# Mutating an antibody Fv against the thioesterase YigI

The target was the medium/long-chain acyl-CoA thioesterase YigI: MSDGSYLRSQPDEKYLIRDETGTQTLIGYVVDVSDGVHGRCYLDVGPQHTNRHNVLHGGVATCMLDNACGCTGSLTVDPSGRAPFLTVSMTTHFIAPGRPGRVWATGTVKGGGRSILYIDAVLEHEDGTVIATSTGVFKRVPQEKLT

The starting Fv, with its heavy and light chains each numbered sequentially, was: VH: QVQLPESGPRLVKPSETLSLTCSVSGEPSEYPIRYATWIRQHPGKGLEWIGNIFPQGVTNYSPSLKTRLTISIDTSKNQFYLRLNSATAADTAVYYCARVGNEPGPSYYTDKETEVWGQGTTVTVSS VL: DIVMTQSPLSLPVTPGEPASISCRSSQSSPYSLGFNDLDWYLQKPGQSPQLLIYLESNRASGVPDRFSGSGSGTYFTLKISRVEAEDVGVYYCMQDEPGSETFGQGTKVEIK

Structure prediction before any mutation:
Amino acid sequence: MSDGSYLRSQPDEKYLIRDETGTQTLIGYVVDVSDGVHGRCYLDVGPQHTNRHNVLHGGVATCMLDNACGCTGSLTVDPSGRAPFLTVSMTTHFIAPGRPGRVWATGTVKGGGRSILYIDAVLEHEDGTVIATSTGVFKRVPQEKLT
Amino acid sequence: QVQLPESGPRLVKPSETLSLTCSVSGEPSEYPIRYATWIRQHPGKGLEWIGNIFPQGVTNYSPSLKTRLTISIDTSKNQFYLRLNSATAADTAVYYCARVGNEPGPSYYTDKETEVWGQGTTVTVSS
Amino acid sequence: DIVMTQSPLSLPVTPGEPASISCRSSQSSPYSLGFNDLDWYLQKPGQSPQLLIYLESNRASGVPDRFSGSGSGTYFTLKISRVEAEDVGVYYCMQDEPGSETFGQGTKVEIK
Repeated sequence: MSDGSYLRSQPDEKYLIRDETGTQTLIGYVVDVSDGVHGRCYLDVGPQHTNRHNVLHGGVATCMLDNACGCTGSLTVDPSGRAPFLTVSMTTHFIAPGRPGRVWATGTVKGGGRSILYIDAVLEHEDGTVIATSTGVFKRVPQEKLT
Repeated sequence: QVQLPESGPRLVKPSETLSLTCSVSGEPSEYPIRYATWIRQHPGKGLEWIGNIFPQGVTNYSPSLKTRLTISIDTSKNQFYLRLNSATAADTAVYYCARVGNEPGPSYYTDKETEVWGQGTTVTVSS
Repeated sequence: DIVMTQSPLSLPVTPGEPASISCRSSQSSPYSLGFNDLDWYLQKPGQSPQLLIYLESNRASGVPDRFSGSGSGTYFTLKISRVEAEDVGVYYCMQDEPGSETFGQGTKVEIK
């Protein structure tokens, strides 16, 4: 039995996405597509992520929730995680303060159609304590249309 | 090549349940079946959407069928299912299943959407 | 409810000549973000439907470049630059929305 790592799969490094975008490099989160259904990301919360009260900044929490949702949408049609999604709308509810240490955001499809999905997400500490939740609408788009 | 044969009884009596299975074959994948859908076509008519399913079991149903309709999935068998309760003659149609996917190209910008349909199965509801 | 109206309903064609099919939606898609959720399908005689065009203008995998889609607002057009004999069948437009997919009534294309 592992010391808490059982809260997530032990993914092969090939399923981790690091430093893909400027935002990802700036904030430092890691995307995990190994589940194949639920998109996830983690962040090791440090001083650069906290507000004036040493609590995880609400904007950073929302960024993680948004990323988990986009990843989850991509996994509904593309097991490699290459299908692009855009955020249409997103609402975040902050439940408890985020503390330094590792946090995980996990997305779940709640409904939708072929190209428009309703996706919720939960941001948690490793012990399962909920920090924030979100609900949102996400739209699949072809990469050609983004350029 | 991916194939989606539909199977189930071709004749259903009124008030009984119409049950169909869509079996996915020819797809070497580390992941379960993705977004999938059921469509039907009444004799001499156009296409009608029935409903969809996501791999975690989330469904959306056509409003006109919602009260009688169940769509489900078994990823271990690579199958998804249609059950339509309380069948009537108005449910006589060809039933299709379809699966959406993405065909990756040599680069990110060359990906193309795919959609694979079954051959269709005719279900007749008559007394 | 969305109503999709196709025109014409019957289209006799001569191989080698262009063809055009229009589709009108009774309302716009609510989540466009500049990408209309309008697809085109072809059902060849005795076959299952196949996707031709998704999101208004993107050709699906394996679809020849003689097929093109365009549109604005609630009016959409499928064009075939040079019709081939294998292009006969019934063409459907479809507006894709969460919880609702609506097909047009179909346009039958046949060699005259």

All structures and binding outcomes described here came from computational prediction, not from measurement.

## Step 1: heavy Y109K

The mutation Y109K, in heavy-chain CDR-H3, gave a predicted gain over the starting design. Tyrosine had rested against target Gln143, and lysine did the same, so the local contacts did not explain the result. Elsewhere, heavy Phe54 reached target Gly111 and heavy Gln56 formed a hydrogen bond to the backbone of target Val37, while heavy Arg34 gave up its bonds to the backbone of target Gly36 and Leu75. This variant became the current lead.

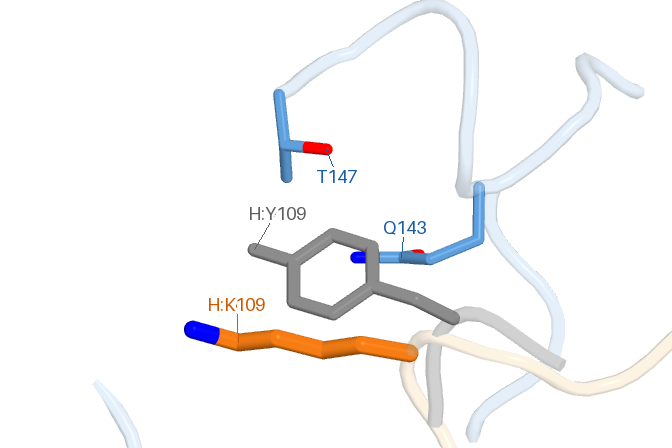
Heavy Y109K beside target Gln143 and Thr147, with the old side chain in gray, the new one in orange and the target's residues in blue. Here and below, any dashes link polar atoms that lie close in one sampled model; the description keeps to bonds found in a majority of the models.

## Step 2: heavy F54D/P55M

With F54D/P55M in CDR-H2, the modelled interface deteriorated. Heavy Phe54 had lain against target Thr76, Val109, Leu117 and the glycine run from Gly111 to Gly113, while heavy Pro55 had touched target Val37 and Thr76. Neither replacement held a stable contact, and the Fv shifted on the target. Glycines leave flat backbone exposed for a ring to cover, whereas a small, charged aspartate is costly to bury there. That mismatch was a plausible cause, though losing the rigid proline may also have mattered. The pair was discarded.

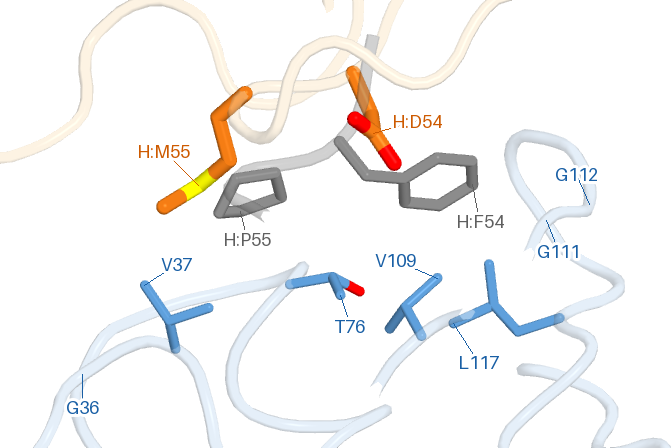
Heavy F54D/P55M with target Gly36, Val37, Thr76, Val109, Gly111, Gly112 and Leu117.

## Step 3: heavy E30D and light L55I

Heavy E30D in CDR-H1, together with light L55I in CDR-L2, left predicted binding essentially unchanged. The glutamate had only grazed target Tyr15, and the shorter aspartate made no lasting contact. Isoleucine kept the leucine's contact with target Pro142 but not with Val141. These small losses appeared tolerable, and the current lead stayed as it was.

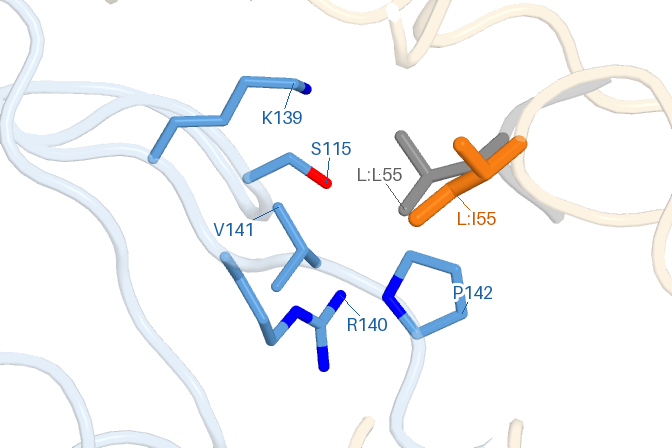
Light L55I with target Ser115, Lys139, Arg140, Val141 and Pro142.

## Step 4: heavy G105D

The modelled interface neither improved nor deteriorated with heavy G105D. Neither glycine nor aspartate at this CDR-H3 position engaged the target consistently, so the added charge presumably faced solvent. The mutation was not kept.

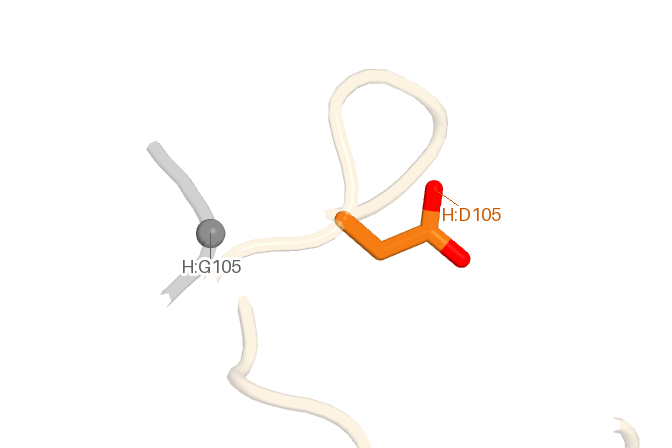
Heavy G105D, with no target residue near enough to be drawn.

## Step 5: heavy P104I

A predicted gain followed from heavy P104I, also in CDR-H3. Proline had made no persistent contact, but isoleucine settled against target Asp78 and Ala83. Its branched hydrocarbon side chain probably helped by covering a part of this target loop that proline could not reach. Nearby, heavy Asn102 let go of target Asp78, while heavy Arg34 recovered its bonds to the backbone of target Gly36 and Leu75. The variant took over as the current lead.

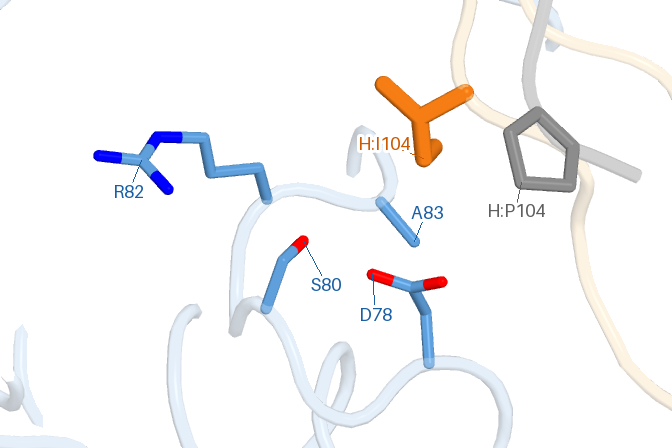
Heavy P104I with target Asp78, Ser80, Arg82 and Ala83.

## Step 6: heavy F54M/I104V and light D96K

Combining heavy F54M/I104V with light D96K produced a predicted loss. Methionine retained only target Thr76 and Leu117 from the broad patch the phenylalanine had covered, and the smaller valine fell short of target Asp78 and Ala83. In CDR-L3, light Asp96 had been hydrogen-bonded to the backbone of target Arg114 and Ser115; lysine lost those bonds and placed a positive charge beside that arginine. The Fv also shifted. Any of these mutations could have contributed, and none was carried forward.

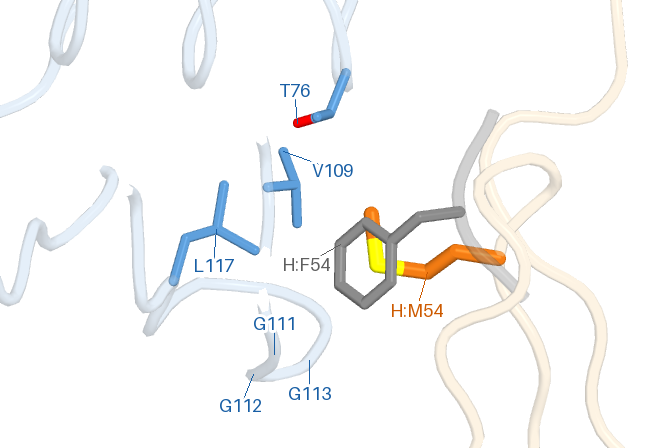
Heavy F54M with target Thr76, Val109, Gly111, Gly112, Gly113 and Leu117.

## Step 7: heavy Y31E and light G99P

Heavy Y31E with light G99P caused a large predicted loss. In CDR-H1, glutamate still touched target Pro79, as tyrosine had, though a carboxylate is a poorer partner for a proline ring. In CDR-L3, light Gly99 had shared a main-chain hydrogen bond with target Gly112, and this disappeared. Proline lacks an amide hydrogen and restricts the backbone, so it may have distorted a close fit. The two effects could not be separated, and the current lead was retained.

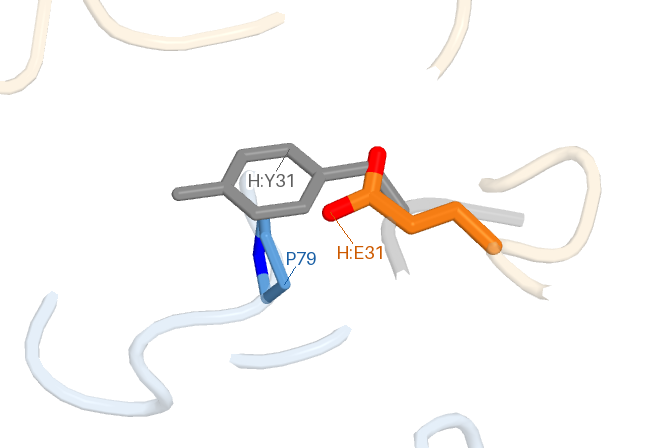
Heavy Y31E beside target Pro79.

## Step 8: heavy D111N

Removing a CDR-H3 charge through heavy D111N made no appreciable difference to predicted binding. Aspartate had contacted target Pro84, Pro142 and Gln143 and had bonded to the Gln143 backbone. The similarly shaped asparagine kept the packing against Pro84 and Gln143 alone. The charge and the hydrogen bond therefore seemed dispensable, but the mutation offered no advantage and was set aside.

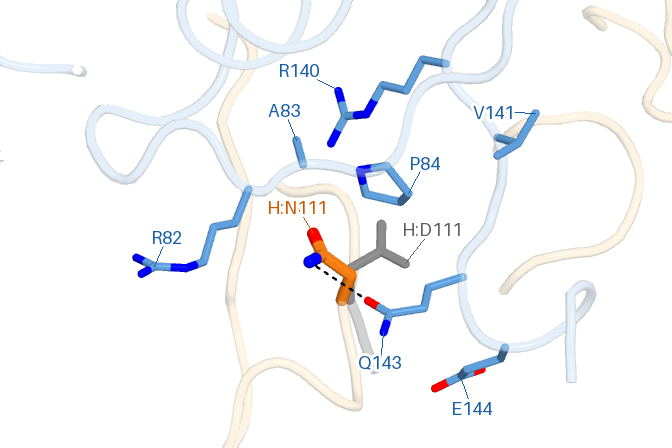
Heavy D111N with target Arg82, Ala83, Pro84, Arg140, Val141, Gln143 and Glu144.

## Step 9: light F35Y/N58Q

The modelled interface deteriorated when light F35Y/N58Q was introduced. In CDR-L1, tyrosine reproduced the phenylalanine's packing against target Val141, Pro142 and Lys145, along with its backbone hydrogen bond to target Lys139. In CDR-L2, the longer glutamine stayed on target Pro142 but bonded to Glu144 instead of Lys145. Farther away, the main-chain bond between heavy Tyr35 and target Thr76 was lost. The modest local changes gave no clear explanation, and both mutations were dropped.

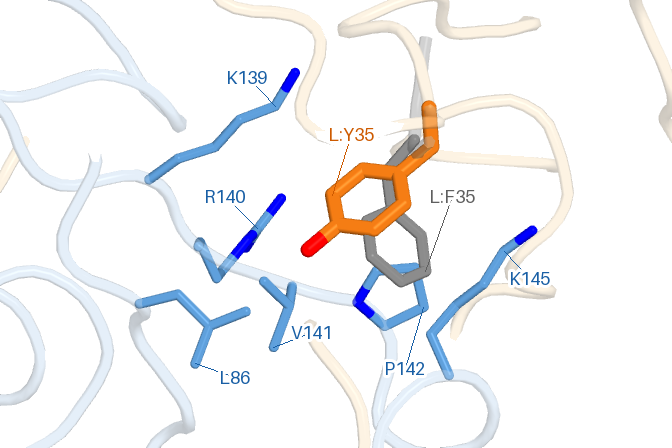
Light F35Y with target Leu86, Lys139, Arg140, Val141, Pro142 and Lys145.

## Step 10: heavy R34N

Heavy R34N, in CDR-H1, led to a predicted loss. Arginine had stretched across target Thr76 and Pro79 to bond with the backbone of Gly36 and Leu75. Asparagine bonded instead to the backbone of target Thr76 and Val77 and no longer reached Pro79. The neighboring heavy Tyr35 lost its main-chain bond to target Thr76, and heavy Phe54 slipped off Gly111 and Gly113. Since the arginine's own hydrogen bonds had lapsed during the gain in step 1, its length and the support it gave its neighbors were the likelier assets. Arginine stayed in the current lead.

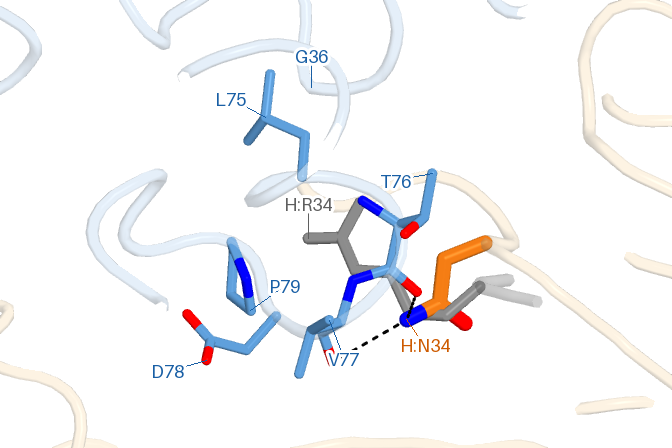
Heavy R34N with target Gly36, Leu75, Thr76, Val77, Asp78 and Pro79.

## Step 11: heavy V100K/Y108R and light Y54E

With heavy V100K/Y108R and light Y54E, the modelled interface deteriorated sharply. In CDR-H3, heavy Val100 had sat against target Arg114, where lysine now brought like charges together. Heavy Tyr108 had both packed against and hydrogen-bonded to target Arg82, whereas the replacement arginine found no stable partner. In the light framework, glutamate turned a marginal contact with target Pro142 into a salt bridge with Arg140. Any benefit from that bridge was outweighed, perhaps by the cost of adding cations to an arginine-rich surface. The set was rejected.

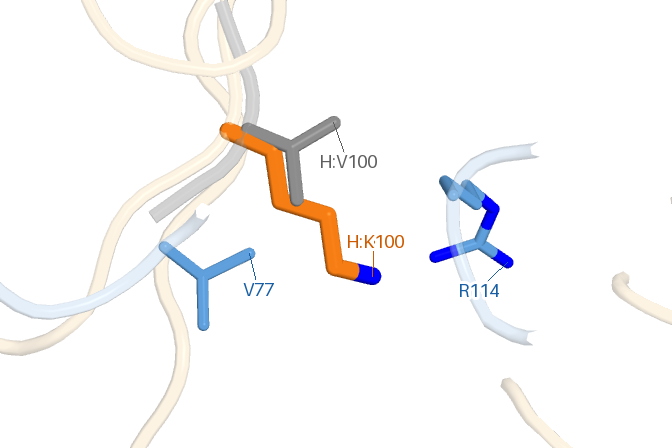
Heavy V100K with target Val77 and Arg114.

## Step 12: heavy Y31R/Y35F

The CDR-H1 pair heavy Y31R/Y35F yielded a predicted gain. Heavy Tyr31 had touched only target Pro79. Arginine kept that contact, extended to target Tyr15 and Gly36, and formed hydrogen bonds to the backbone of Val33, Ser34 and Pro79, as suits a long donor side chain among exposed carbonyls. At heavy position 35, phenylalanine preserved the main-chain bond to target Thr76 and the packing against Gly113 and Arg114. Heavy Glu30 also gained a bond to target Tyr15, while heavy Arg34 again released Gly36 and Leu75. The contacts pointed toward the new arginine, although it was not tested alone. Both mutations entered the current lead.

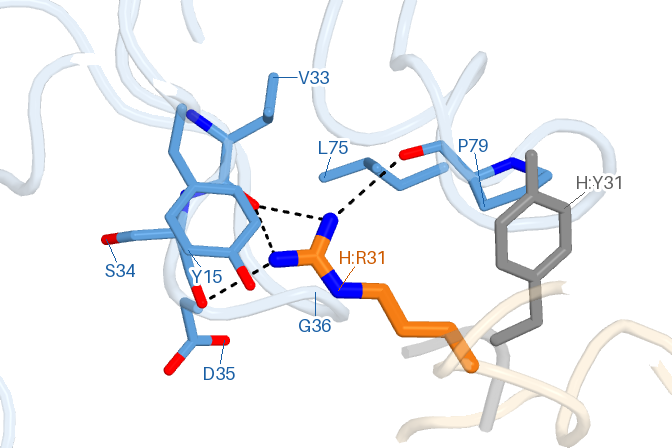
Heavy Y31R with target Tyr15, Val33, Ser34, Asp35, Gly36, Leu75 and Pro79.

## Step 13: heavy Q56S/V100L and light D37N

When heavy Q56S/V100L was combined with light D37N, the modelled interface improved. Serine gave up the glutamine's bond to the backbone of target Val37 and only brushed Val37 and Val109. Leucine spanned target Val77 and Arg114, where valine in the current lead had touched just Val77. In CDR-L1, asparagine kept the aspartate's bond to target Ser115 and replaced its salt bridge to Lys139 with a neutral hydrogen bond. Fuller nonpolar packing by leucine was one possible source of the gain, but no mutation was isolated. All three were carried forward.

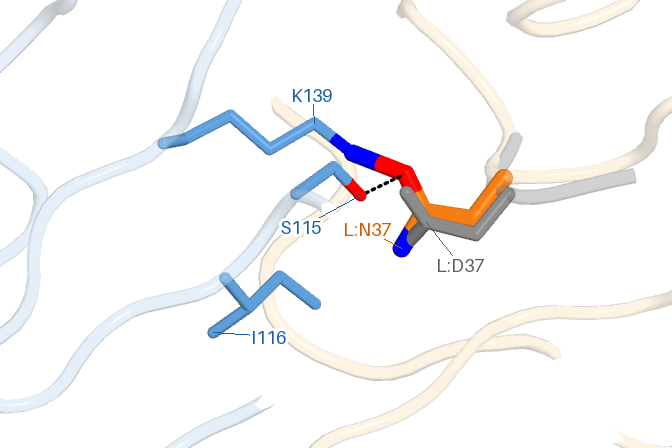
Light D37N with target Ser115, Ile116 and Lys139.

## Step 14: light P30L

Predicted binding held steady with light P30L in CDR-L1. Proline had skimmed target Ile116, and leucine made similarly faint contacts with Ile116, Tyr118 and Lys139. The extra bulk apparently buried little surface, and the current lead kept its proline.

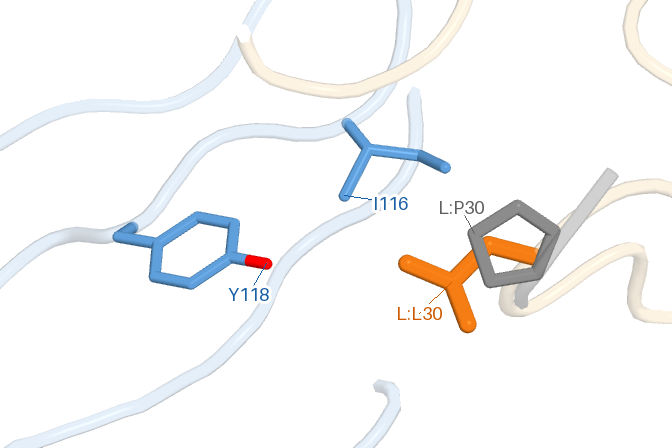
Light P30L with target Ile116 and Tyr118.

## Step 15: light N37S

Light N37S brought neither a predicted gain nor a loss. Serine, like asparagine, formed hydrogen bonds to target Ser115 and Lys139, suggesting that either small polar side chain could serve this CDR-L1 site. The current lead remained unchanged.

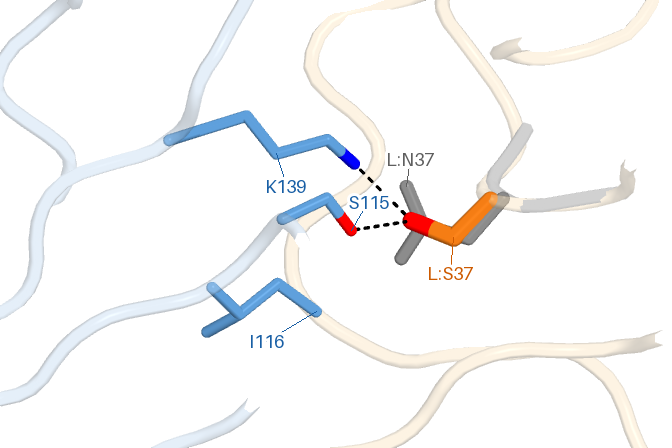
Light N37S with target Ser115, Ile116 and Lys139.

## The resulting design

The best design overall was the lead from step 13, which carried heavy Y31R/Y35F/Q56S/V100L/P104I/Y109K and light D37N. It showed a large predicted gain over the starting Fv, and its interface was modelled with confidence.

Its sequence was: VH: QVQLPESGPRLVKPSETLSLTCSVSGEPSERPIRFATWIRQHPGKGLEWIGNIFPSGVTNYSPSLKTRLTISIDTSKNQFYLRLNSATAADTAVYYCARLGNEIGPSYKTDKETEVWGQGTTVTVSS VL: DIVMTQSPLSLPVTPGEPASISCRSSQSSPYSLGFNNLDWYLQKPGQSPQLLIYLESNRASGVPDRFSGSGSGTYFTLKISRVEAEDVGVYYCMQDEPGSETFGQGTKVEIK

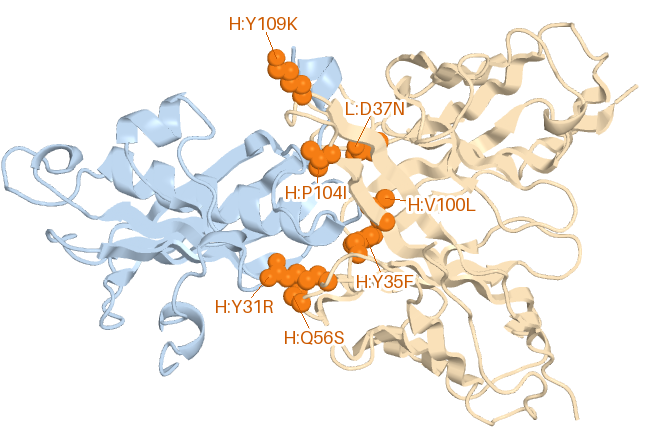
The whole final complex, with the target in pale blue, the binder in pale orange and the side chains that differ from the start as orange spheres.

## What YigI wants from a binder

The predictions favored a binder that enclosed target Arg114 with acidic, polar and nonpolar groups. Heavy Glu113, heavy Glu115 and light Asp39 supplied salt bridges, light Tyr41 and Asp96 added hydrogen bonds, and heavy Phe35 and Leu100 provided packing. Beside it, the target's glycine-rich loop was matched by an aromatic ring at heavy 54 and by backbone pairing with light Gly99.

Along target residues 76 to 83, the favored designs had a long arginine at heavy 34, isoleucine at heavy 104 and tyrosine at heavy 108. Arginine at heavy 31 reached the backbone around target Val33 and Ser34. Near target Lys139, a neutral hydrogen-bonding residue sufficed at light 37, while light Phe35 and Leu55 covered target Val141 and Pro142.

The predictions disfavored shortening heavy Arg34. They also disfavored combinations that put lysine beside target Arg114, removed the ring at heavy 54, or paired glutamate at heavy 31 with proline at light 99, although individual effects within those combinations remained uncertain. Mutations that stayed out of reach of the target or merely skimmed it, as at heavy 105 and light 30, offered no predicted benefit.